# Side-chain changes in an antibody Fv modelled against a DUF3788 protein

The target was a DUF3788 domain-containing protein from Clostridia.

Target sequence: MTELERVSHETMVFMRGKYRLDEMGDGKDELKFRQGKKTLLTVYTREDRFDFMIIFGKAEREAFETRREEFSPWVREVYDGSKTYHDGKWMMFGVDSVKRLEEIKPLILMKKRPNRKPPLEEKDFADGQRFAIHTDSYTADEITQAIL

Starting Fv, numbered sequentially along each chain: VH: QVQLQQSDAELVKPGASVKISCKASGYPSLLLIMHWAKQKPEQGLEWIGYININFGGTKYNEKFKGKATLTADKSSSTAYMQLNSLTSEDSAVYFCKRRHGAHWGQGTTLTVSS VL: DIQMTQSPASLSVSVGETVTITCRASENINKSLAWYQQKQGKSPQLLVYATDKLVDGVPSRFSGSGSGTQYSLKINSLQSEDFGSYYCQHSYNTPYTFGGGTRLEIK

A model of the two together, with the target as the first chain:
Amino acid sequence: MTELERVSHETMVFMRGKYRLDEMGDGKDELKFRQGKKTLLTVYTREDRFDFMIIFGKAEREAFETRREEFSPWVREVYDGSKTYHDGKWMMFGVDSVKRLEEIKPLILMKKRPNRKPPLEEKDFADGQRFAIHTDSYTADEITQAIL
Amino acid sequence: QVQLQQSDAELVKPGASVKISCKASGYPSLLLIMHWAKQKPEQGLEWIGYININFGGTKYNEKFKGKATLTADKSSSTAYMQLNSLTSEDSAVYFCKRRHGAHWGQGTTLTVSS
Amino acid sequence: DIQMTQSPASLSVSVGETVTITCRASENINKSLAWYQQKQGKSPQLLVYATDKLVDGVPSRFSGSGSGTQYSLKINSLQSEDFGSYYCQHSYNTPYTFGGGTRLEIK
């Protein structure tokens, strides 16, 4: 198993295990984890890394500044170098290791407190262009064995 | 670990079509990307394209557009490559490989002979 | 399309020697380069990705390096199991082209 395979697996375990989500994508390289219209995380799969996009609105930026010392130097560096637009601060993290994945999990937790319900019935994906999956239908196996 | 099992060797006549399969077993993935490559005897490797097995999105090497068609069956985690209008230039070993994976499929030998 | 020029095409060396294989890209590939080993009659296996990241289980005598258009795979203290063919491949943009290969033979 490569390090990128570990990142893929751990990401899916974390997101599906912690949150009730819709999973939406472009059918190729993009996967968004959403609750209603709020996107918690967007993942772009690349040949030799993942790009994780997290957008912080005003409240999230204020919380970050209060807790700045809890984040790694790398996370703070990306935060400080990221531009704020009208819809939030757009942060792009290049993730190529489980260590880097662990460093960004606190940002996701800051956007939304975990709200995972017990698994329900499994739901199928849409076609190969765009899709959405409601994660409160995942089985325990789907949560623990998924690869991003 | 994810393992890749390819279909058996094929012997076909010029002008025919063939469909090669690559089944992924192991952990399920929402973004399972399968690459395909061609290797002729005494020639190097050529990248053909990839497919997202779960959702069908594809990308092709322009050289292989019209020659190769990539499809997938999500329920079986199987990728397929159809090769059309076969000629002797298509005689090769064809491999599948998962993005981020270290291991390739075992290869499928295609022989196009009149 | 980005061409990958790999050298040497073949090499005959003794166990214990150090080997360097090079790949030159026609354009900057920003370290998006992998190295594969292929034994005769077998599938290729990934040794190195992203220029210098070793896959688990690959011996530490293998190392990758490079940037821009120039990349290398180095094998220190060659072992008899290291013979075979080696290929580089870039993944910067499609098509993901391979180098022409290097056949490594044990003297």

All structures and effects on binding were computed from predicted interfaces, and none was measured.

## 1. VH L31I + VL Y96Q

Following VH L31I + VL Y96Q, the complex was predicted to be less stable. In CDR-H1, isoleucine lay against target D29 and T45, whereas leucine had met the hydrophobic L31 and L148. Glutamine in CDR-L3 lacked the tyrosine's hydrogen bond to target E47, and VH H35 also released that glutamate. Either change could have been responsible.

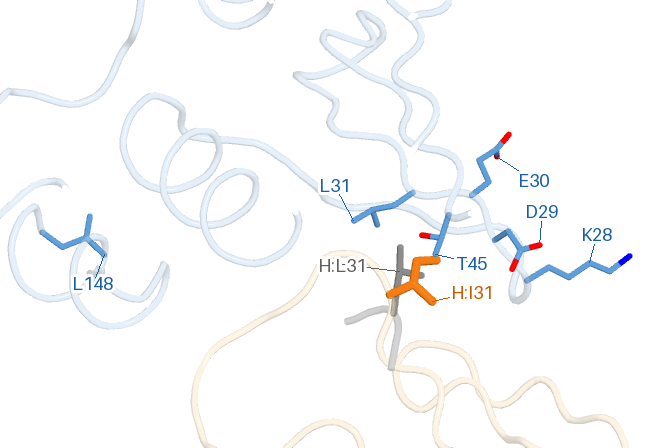
VH L31I near target D29, L31, T45 and L148, with the old side chain gray, the new one orange and target residues blue. Here and below, any dashes link polar atoms that lie close in one sampled model; the text goes by what most predictions agree on, which may be fewer bonds.

## 2. VH Y27T + VL S32G

VH Y27T + VL S32G left the Fv a weaker predicted binder. Threonine traded the tyrosine's packing on target M1, Q145 and I147 for a hydrogen bond to H9, while glycine removed the serine's bond to target D48. The pose shifted, and new contacts elsewhere apparently did not offset the losses.

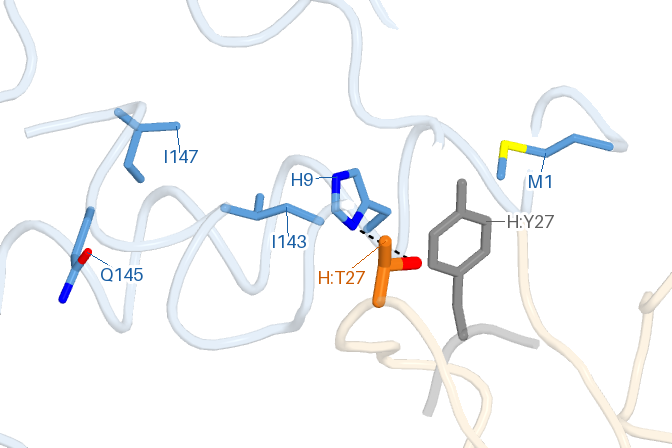
VH Y27T with target M1, H9, Q145 and I147.

## 3. VH F55D

The VH F55D mutant was expected to bind far less avidly than the parent. The CDR-H2 phenylalanine had rested on target G27, and with aspartate no reliable pose emerged. A small, charged group is probably a poor substitute for a ring covering exposed backbone in an acidic stretch.

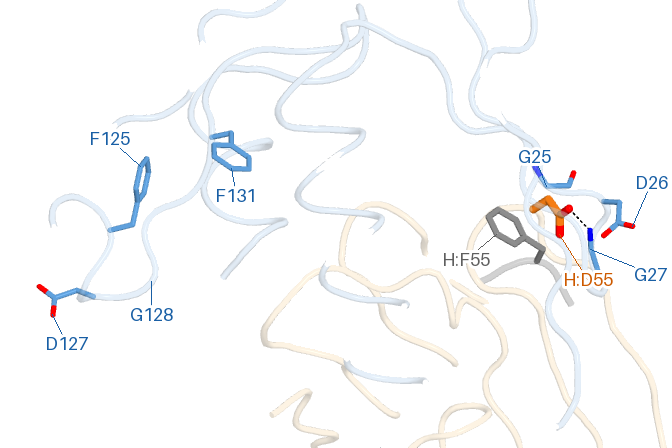
VH F55D with target G25, D26 and G27.

## 4. VH I53V + R98Y

In predicted binding, the VH I53V + R98Y variant outperformed the parent, and it became the new parent. Neither residue at VH 53 made lasting target contact. In CDR-H3, tyrosine kept the arginine's packing on target E5 without its salt bridge. That charge pair was thus dispensable, although the contacts did not explain the gain.

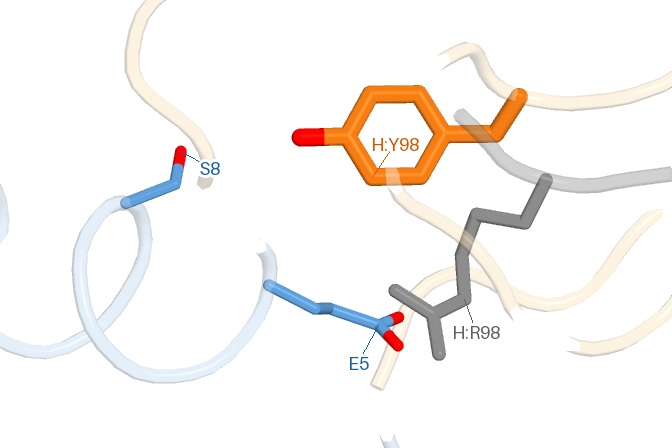
VH R98Y with target E5 and S8.

## 5. VH P28L + A102N

With VH P28L + A102N, the modelled complex was less stable. Proline had been lying against target M12 and F131, whereas leucine only grazed A146. Asparagine, larger than alanine, reached target T2, but VL Y49 left target L4 and VL Y96 lost its bond to E47. Proline may have helped hold CDR-H1 in shape.

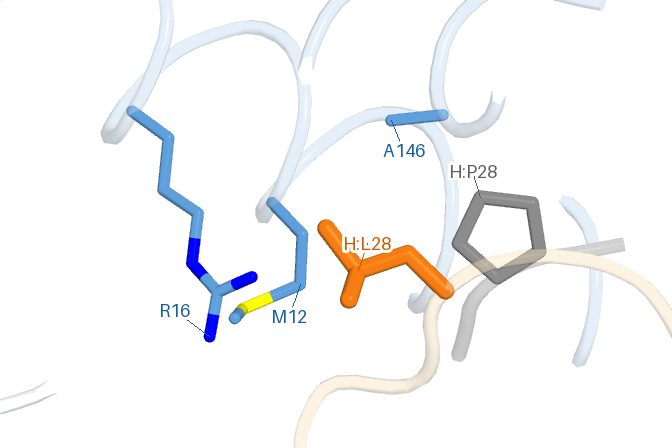
VH P28L with target M12, R16 and A146, the parent laid onto the new pose.

## 6. VH F55L + Y98F

VH F55L + Y98F made the Fv a much weaker binder in the prediction. The parent's F55 spanned target M24, G25, G27 and L31, but leucine reached only the glycines. Without its hydroxyl, VH 98 scarcely met target E5. Reduced packing at either site could account for the decline.

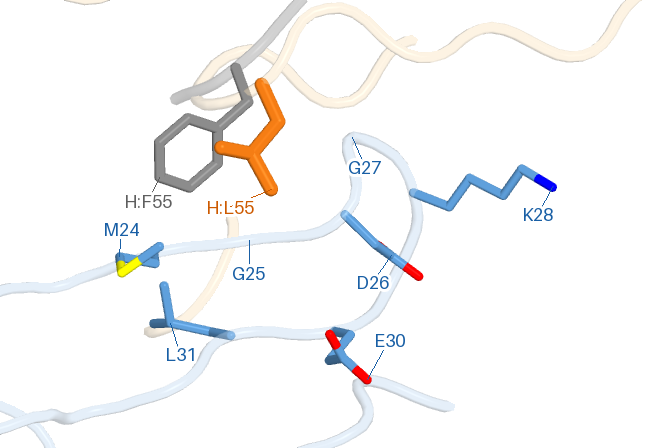
VH F55L with target M24, G25, G27 and L31.

## 7. VH L31F

The VH L31F mutant was predicted to bind much less avidly than the parent. The ring kept contact with target L31 and exchanged D29 for T45 and F50, while VH P28 came away from target F131. The extra bulk may have unseated the loop despite its hydrophobic partners.

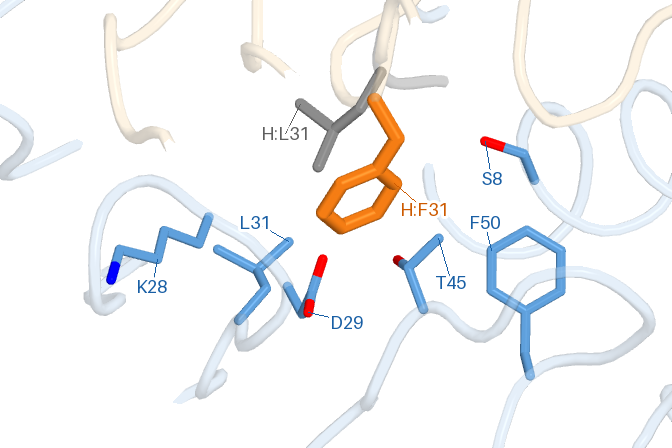
VH L31F with target D29, L31, T45 and F50, the parent laid onto the new pose.

## 8. VH S29L

The VH S29L variant surpassed the parent in computed binding and replaced it. Serine had only brushed target S8 and M12, whereas leucine packed against S8 and H9. VH P28 left target F131 and gained a backbone hydrogen bond to H9. The nonpolar side chain probably seated CDR-H1 better along this helix.

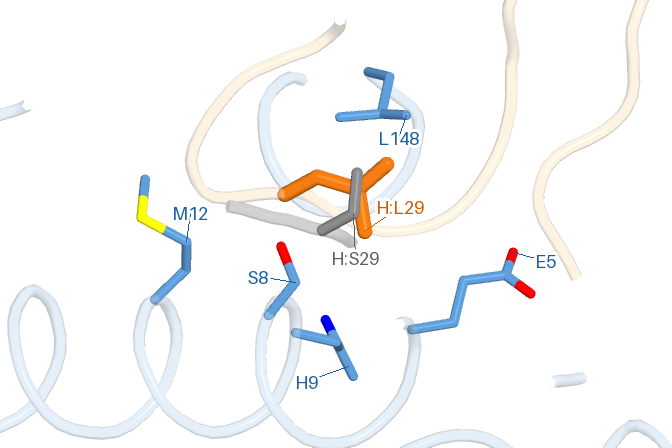
VH S29L with target S8, H9 and M12.

## 9. VL K53D

After VL K53D, the complex was computed to be less stable. The CDR-L2 lysine had formed a salt bridge with target D96, whereas aspartate found no steady partner. Placing like charges together probably cost more than a new hydrogen bond from VH Y98 to target E5 returned.

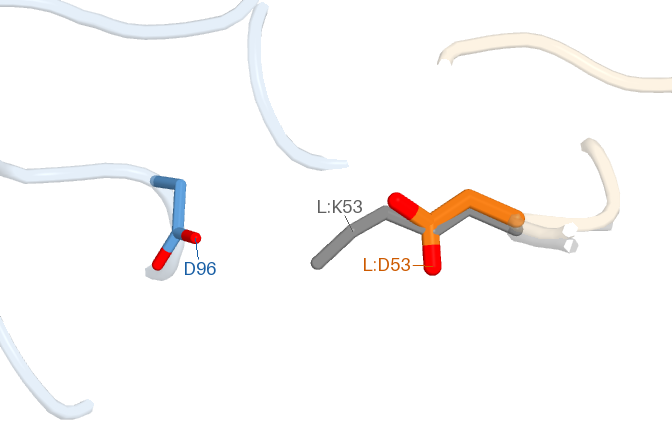
VL K53D with target D96.

## 10. VH L30Y + Y50N

VH L30Y + Y50N left a far weaker predicted binder. Leucine had nestled among target S8, T11, M12, L31, F33, V43 and F50. In a shifted pose, tyrosine instead met L31, A132, I147 and L148, suggesting that it did not fit the pocket. Asparagine removed only a marginal contact with target E47, though its share of the loss was not isolated.

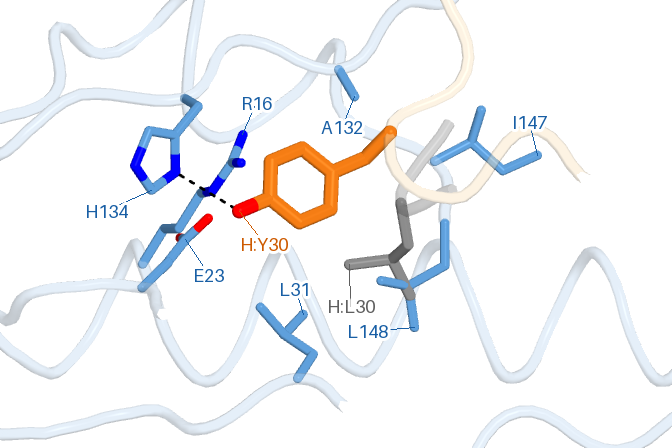
VH L30Y with target L31, A132, I147 and L148, the parent laid onto the new pose.

## 11. VH Y27G + L29V

The VH Y27G + L29V mutant was expected to bind more avidly than the parent, and both changes were carried forward. Glycine gave up the tyrosine's packing on target M1 and H9, and valine retained S8 but not H9. Lost contacts could not explain the improvement, but smaller residues may have eased the loop's fit.

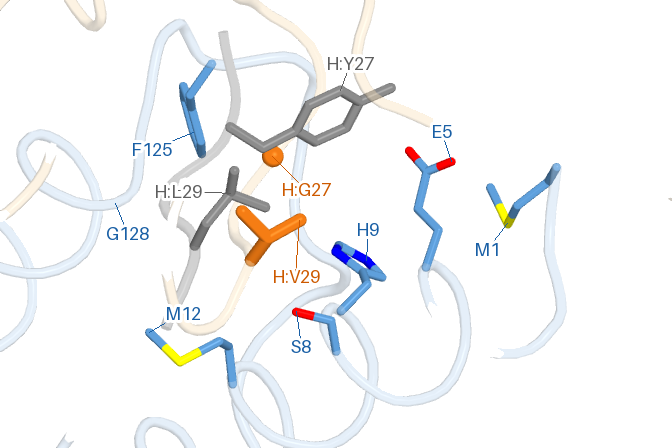
VH Y27G + L29V with target M1, S8, H9 and M12.

## 12. VL Y49F + V55P

Predicted binding of the VL Y49F + V55P variant fell far below the parent's. The framework tyrosine had packed against target T2 and L4, with the valine at the fringe of M1 and T2. The variant could not be placed with confidence, leaving unclear whether the missing hydroxyl or proline's backbone constraint mattered more.

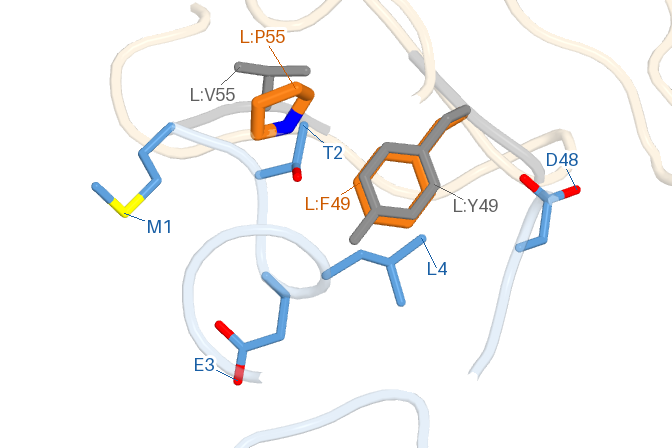
VL Y49F + V55P with target M1, T2 and L4, the variant laid onto the parent's pose.

## 13. VH F55G + H100L

Following VH F55G + H100L, the modelled complex was far less stable. Glycine left only a glancing contact with target G27 where the ring had been. Leucine preserved the histidine's packing on target L4 and F50 but could not hydrogen-bond to the backbone of R46 and E47. Both losses plausibly contributed.

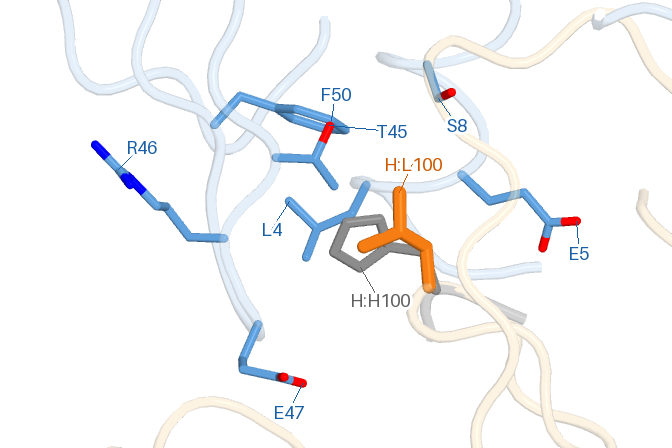
VH H100L with target L4, R46, E47 and F50.

## 14. VH G57K + VL V55I

VH G57K + VL V55I yielded a weaker predicted binder. Lysine packed on target G27 but lost the glycine's backbone-to-backbone hydrogen bond, which may require a close approach. Isoleucine's added contact with target T2 and a salt bridge from VH R99 to target D29 apparently did not compensate.

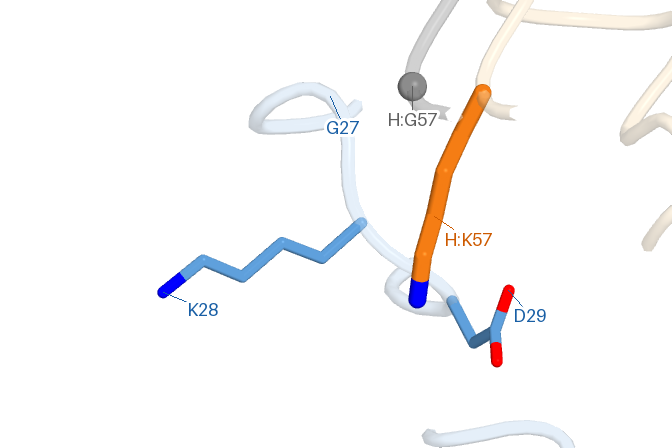
VH G57K with target G27, K28 and D29.

## 15. VH V29P + H100F

The VH V29P + H100F mutant was expected to bind far less avidly than the parent. Proline loosened the valine's contact with target S8, and VH P28 lost its packing on H9. Phenylalanine extended the histidine's packing to target E5 and T45 but, like leucine, lacked its bonds to R46 and E47.

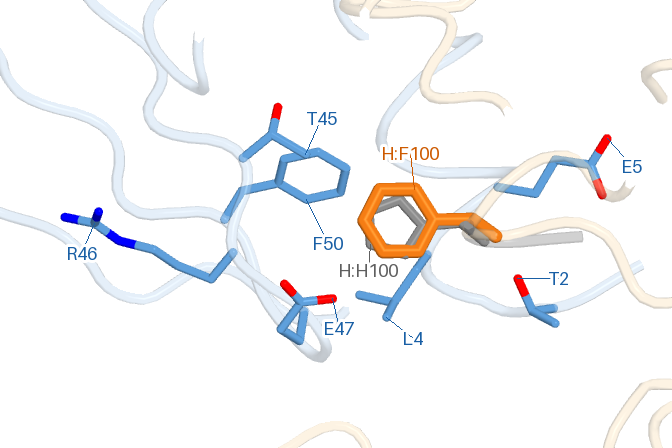
VH H100F with target L4, E5, T45, R46, E47 and F50.

## 16. VL V55T

The VL V55T variant roughly paralleled the parent in predicted binding and was not retained. Threonine, similar in shape to valine, likewise only skimmed target M1 and T2. This peripheral site seemed indifferent to an added hydroxyl.

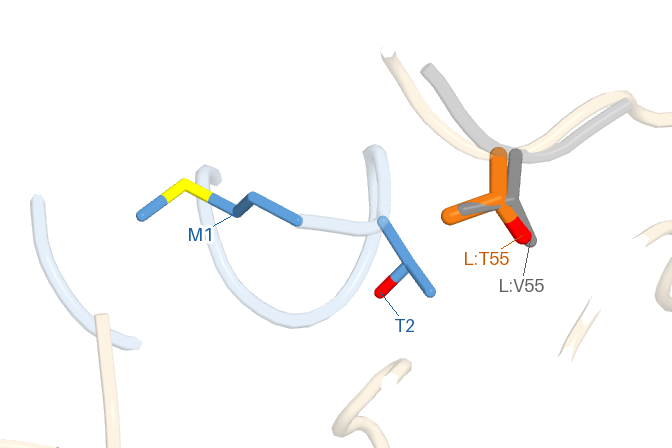
VL V55T with target M1 and T2.

## 17. VH P28Y

With VH P28Y, the complex was predicted to be less stable. Tyrosine retained contact with target H9 and M12 and added F125 and R130, but the pose shifted and VH V2 lost its backbone hydrogen bond to target E5. As in round 5, proline's rigidity may have mattered more than reach.

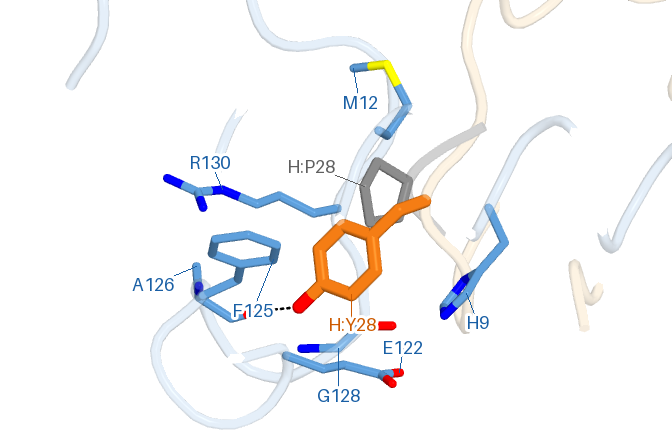
VH P28Y with target H9, M12, F125 and R130.

## The resulting design

The best design arose in round 11 and carried VH Y27G + S29V + I53V + R98Y, with VL unchanged. Its interface was modelled with confidence, and its predicted binding far exceeded that of the starting Fv.

Final sequence: VH: QVQLQQSDAELVKPGASVKISCKASGGPVLLLIMHWAKQKPEQGLEWIGYINVNFGGTKYNEKFKGKATLTADKSSSTAYMQLNSLTSEDSAVYFCKYRHGAHWGQGTTLTVSS VL: DIQMTQSPASLSVSVGETVTITCRASENINKSLAWYQQKQGKSPQLLVYATDKLVDGVPSRFSGSGSGTQYSLKINSLQSEDFGSYYCQHSYNTPYTFGGGTRLEIK

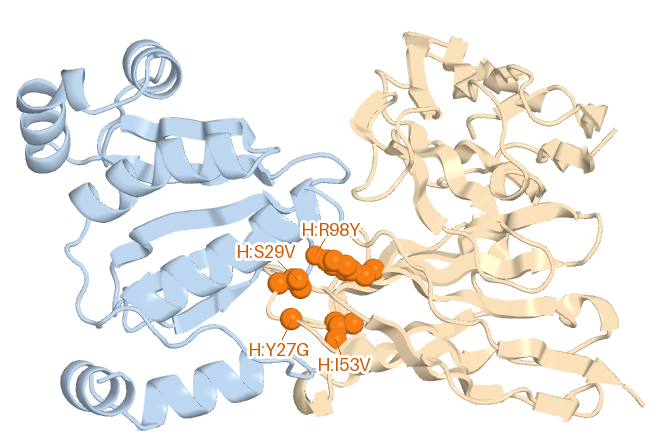
The final complex, with the target pale blue, the binder pale orange and side chains differing from the start as orange spheres.

## What the predictions favored

The predictions favored a compact CDR-H1 along the target helix bearing S8, H9 and M12: proline at VH 28, an aliphatic residue at 29, leucine at 30 in the pocket lined by target F33, V43 and F50, and leucine at 31. Glycine at VH 27 succeeded together with valine at 29.

Across target M24 to G27, they favored phenylalanine at VH 55 and glycine at 57. Histidine at VH 100 combined packing on target L4 and F50 with hydrogen bonds to the backbone of R46 and E47, although it was never replaced alone. Target E47 also engaged VH R99 and VL Y96, target L4 met VL Y49, and target E5 accepted tyrosine at VH 98.

The predictions disfavored aspartate at VH 55 or VL 53 and aromatic bulk at VH 28 or 31. Paired changes also argued against tyrosine at VH 30, smaller residues at VH 55, nonpolar residues at VH 100 and new prolines at VH 29 or VL 55.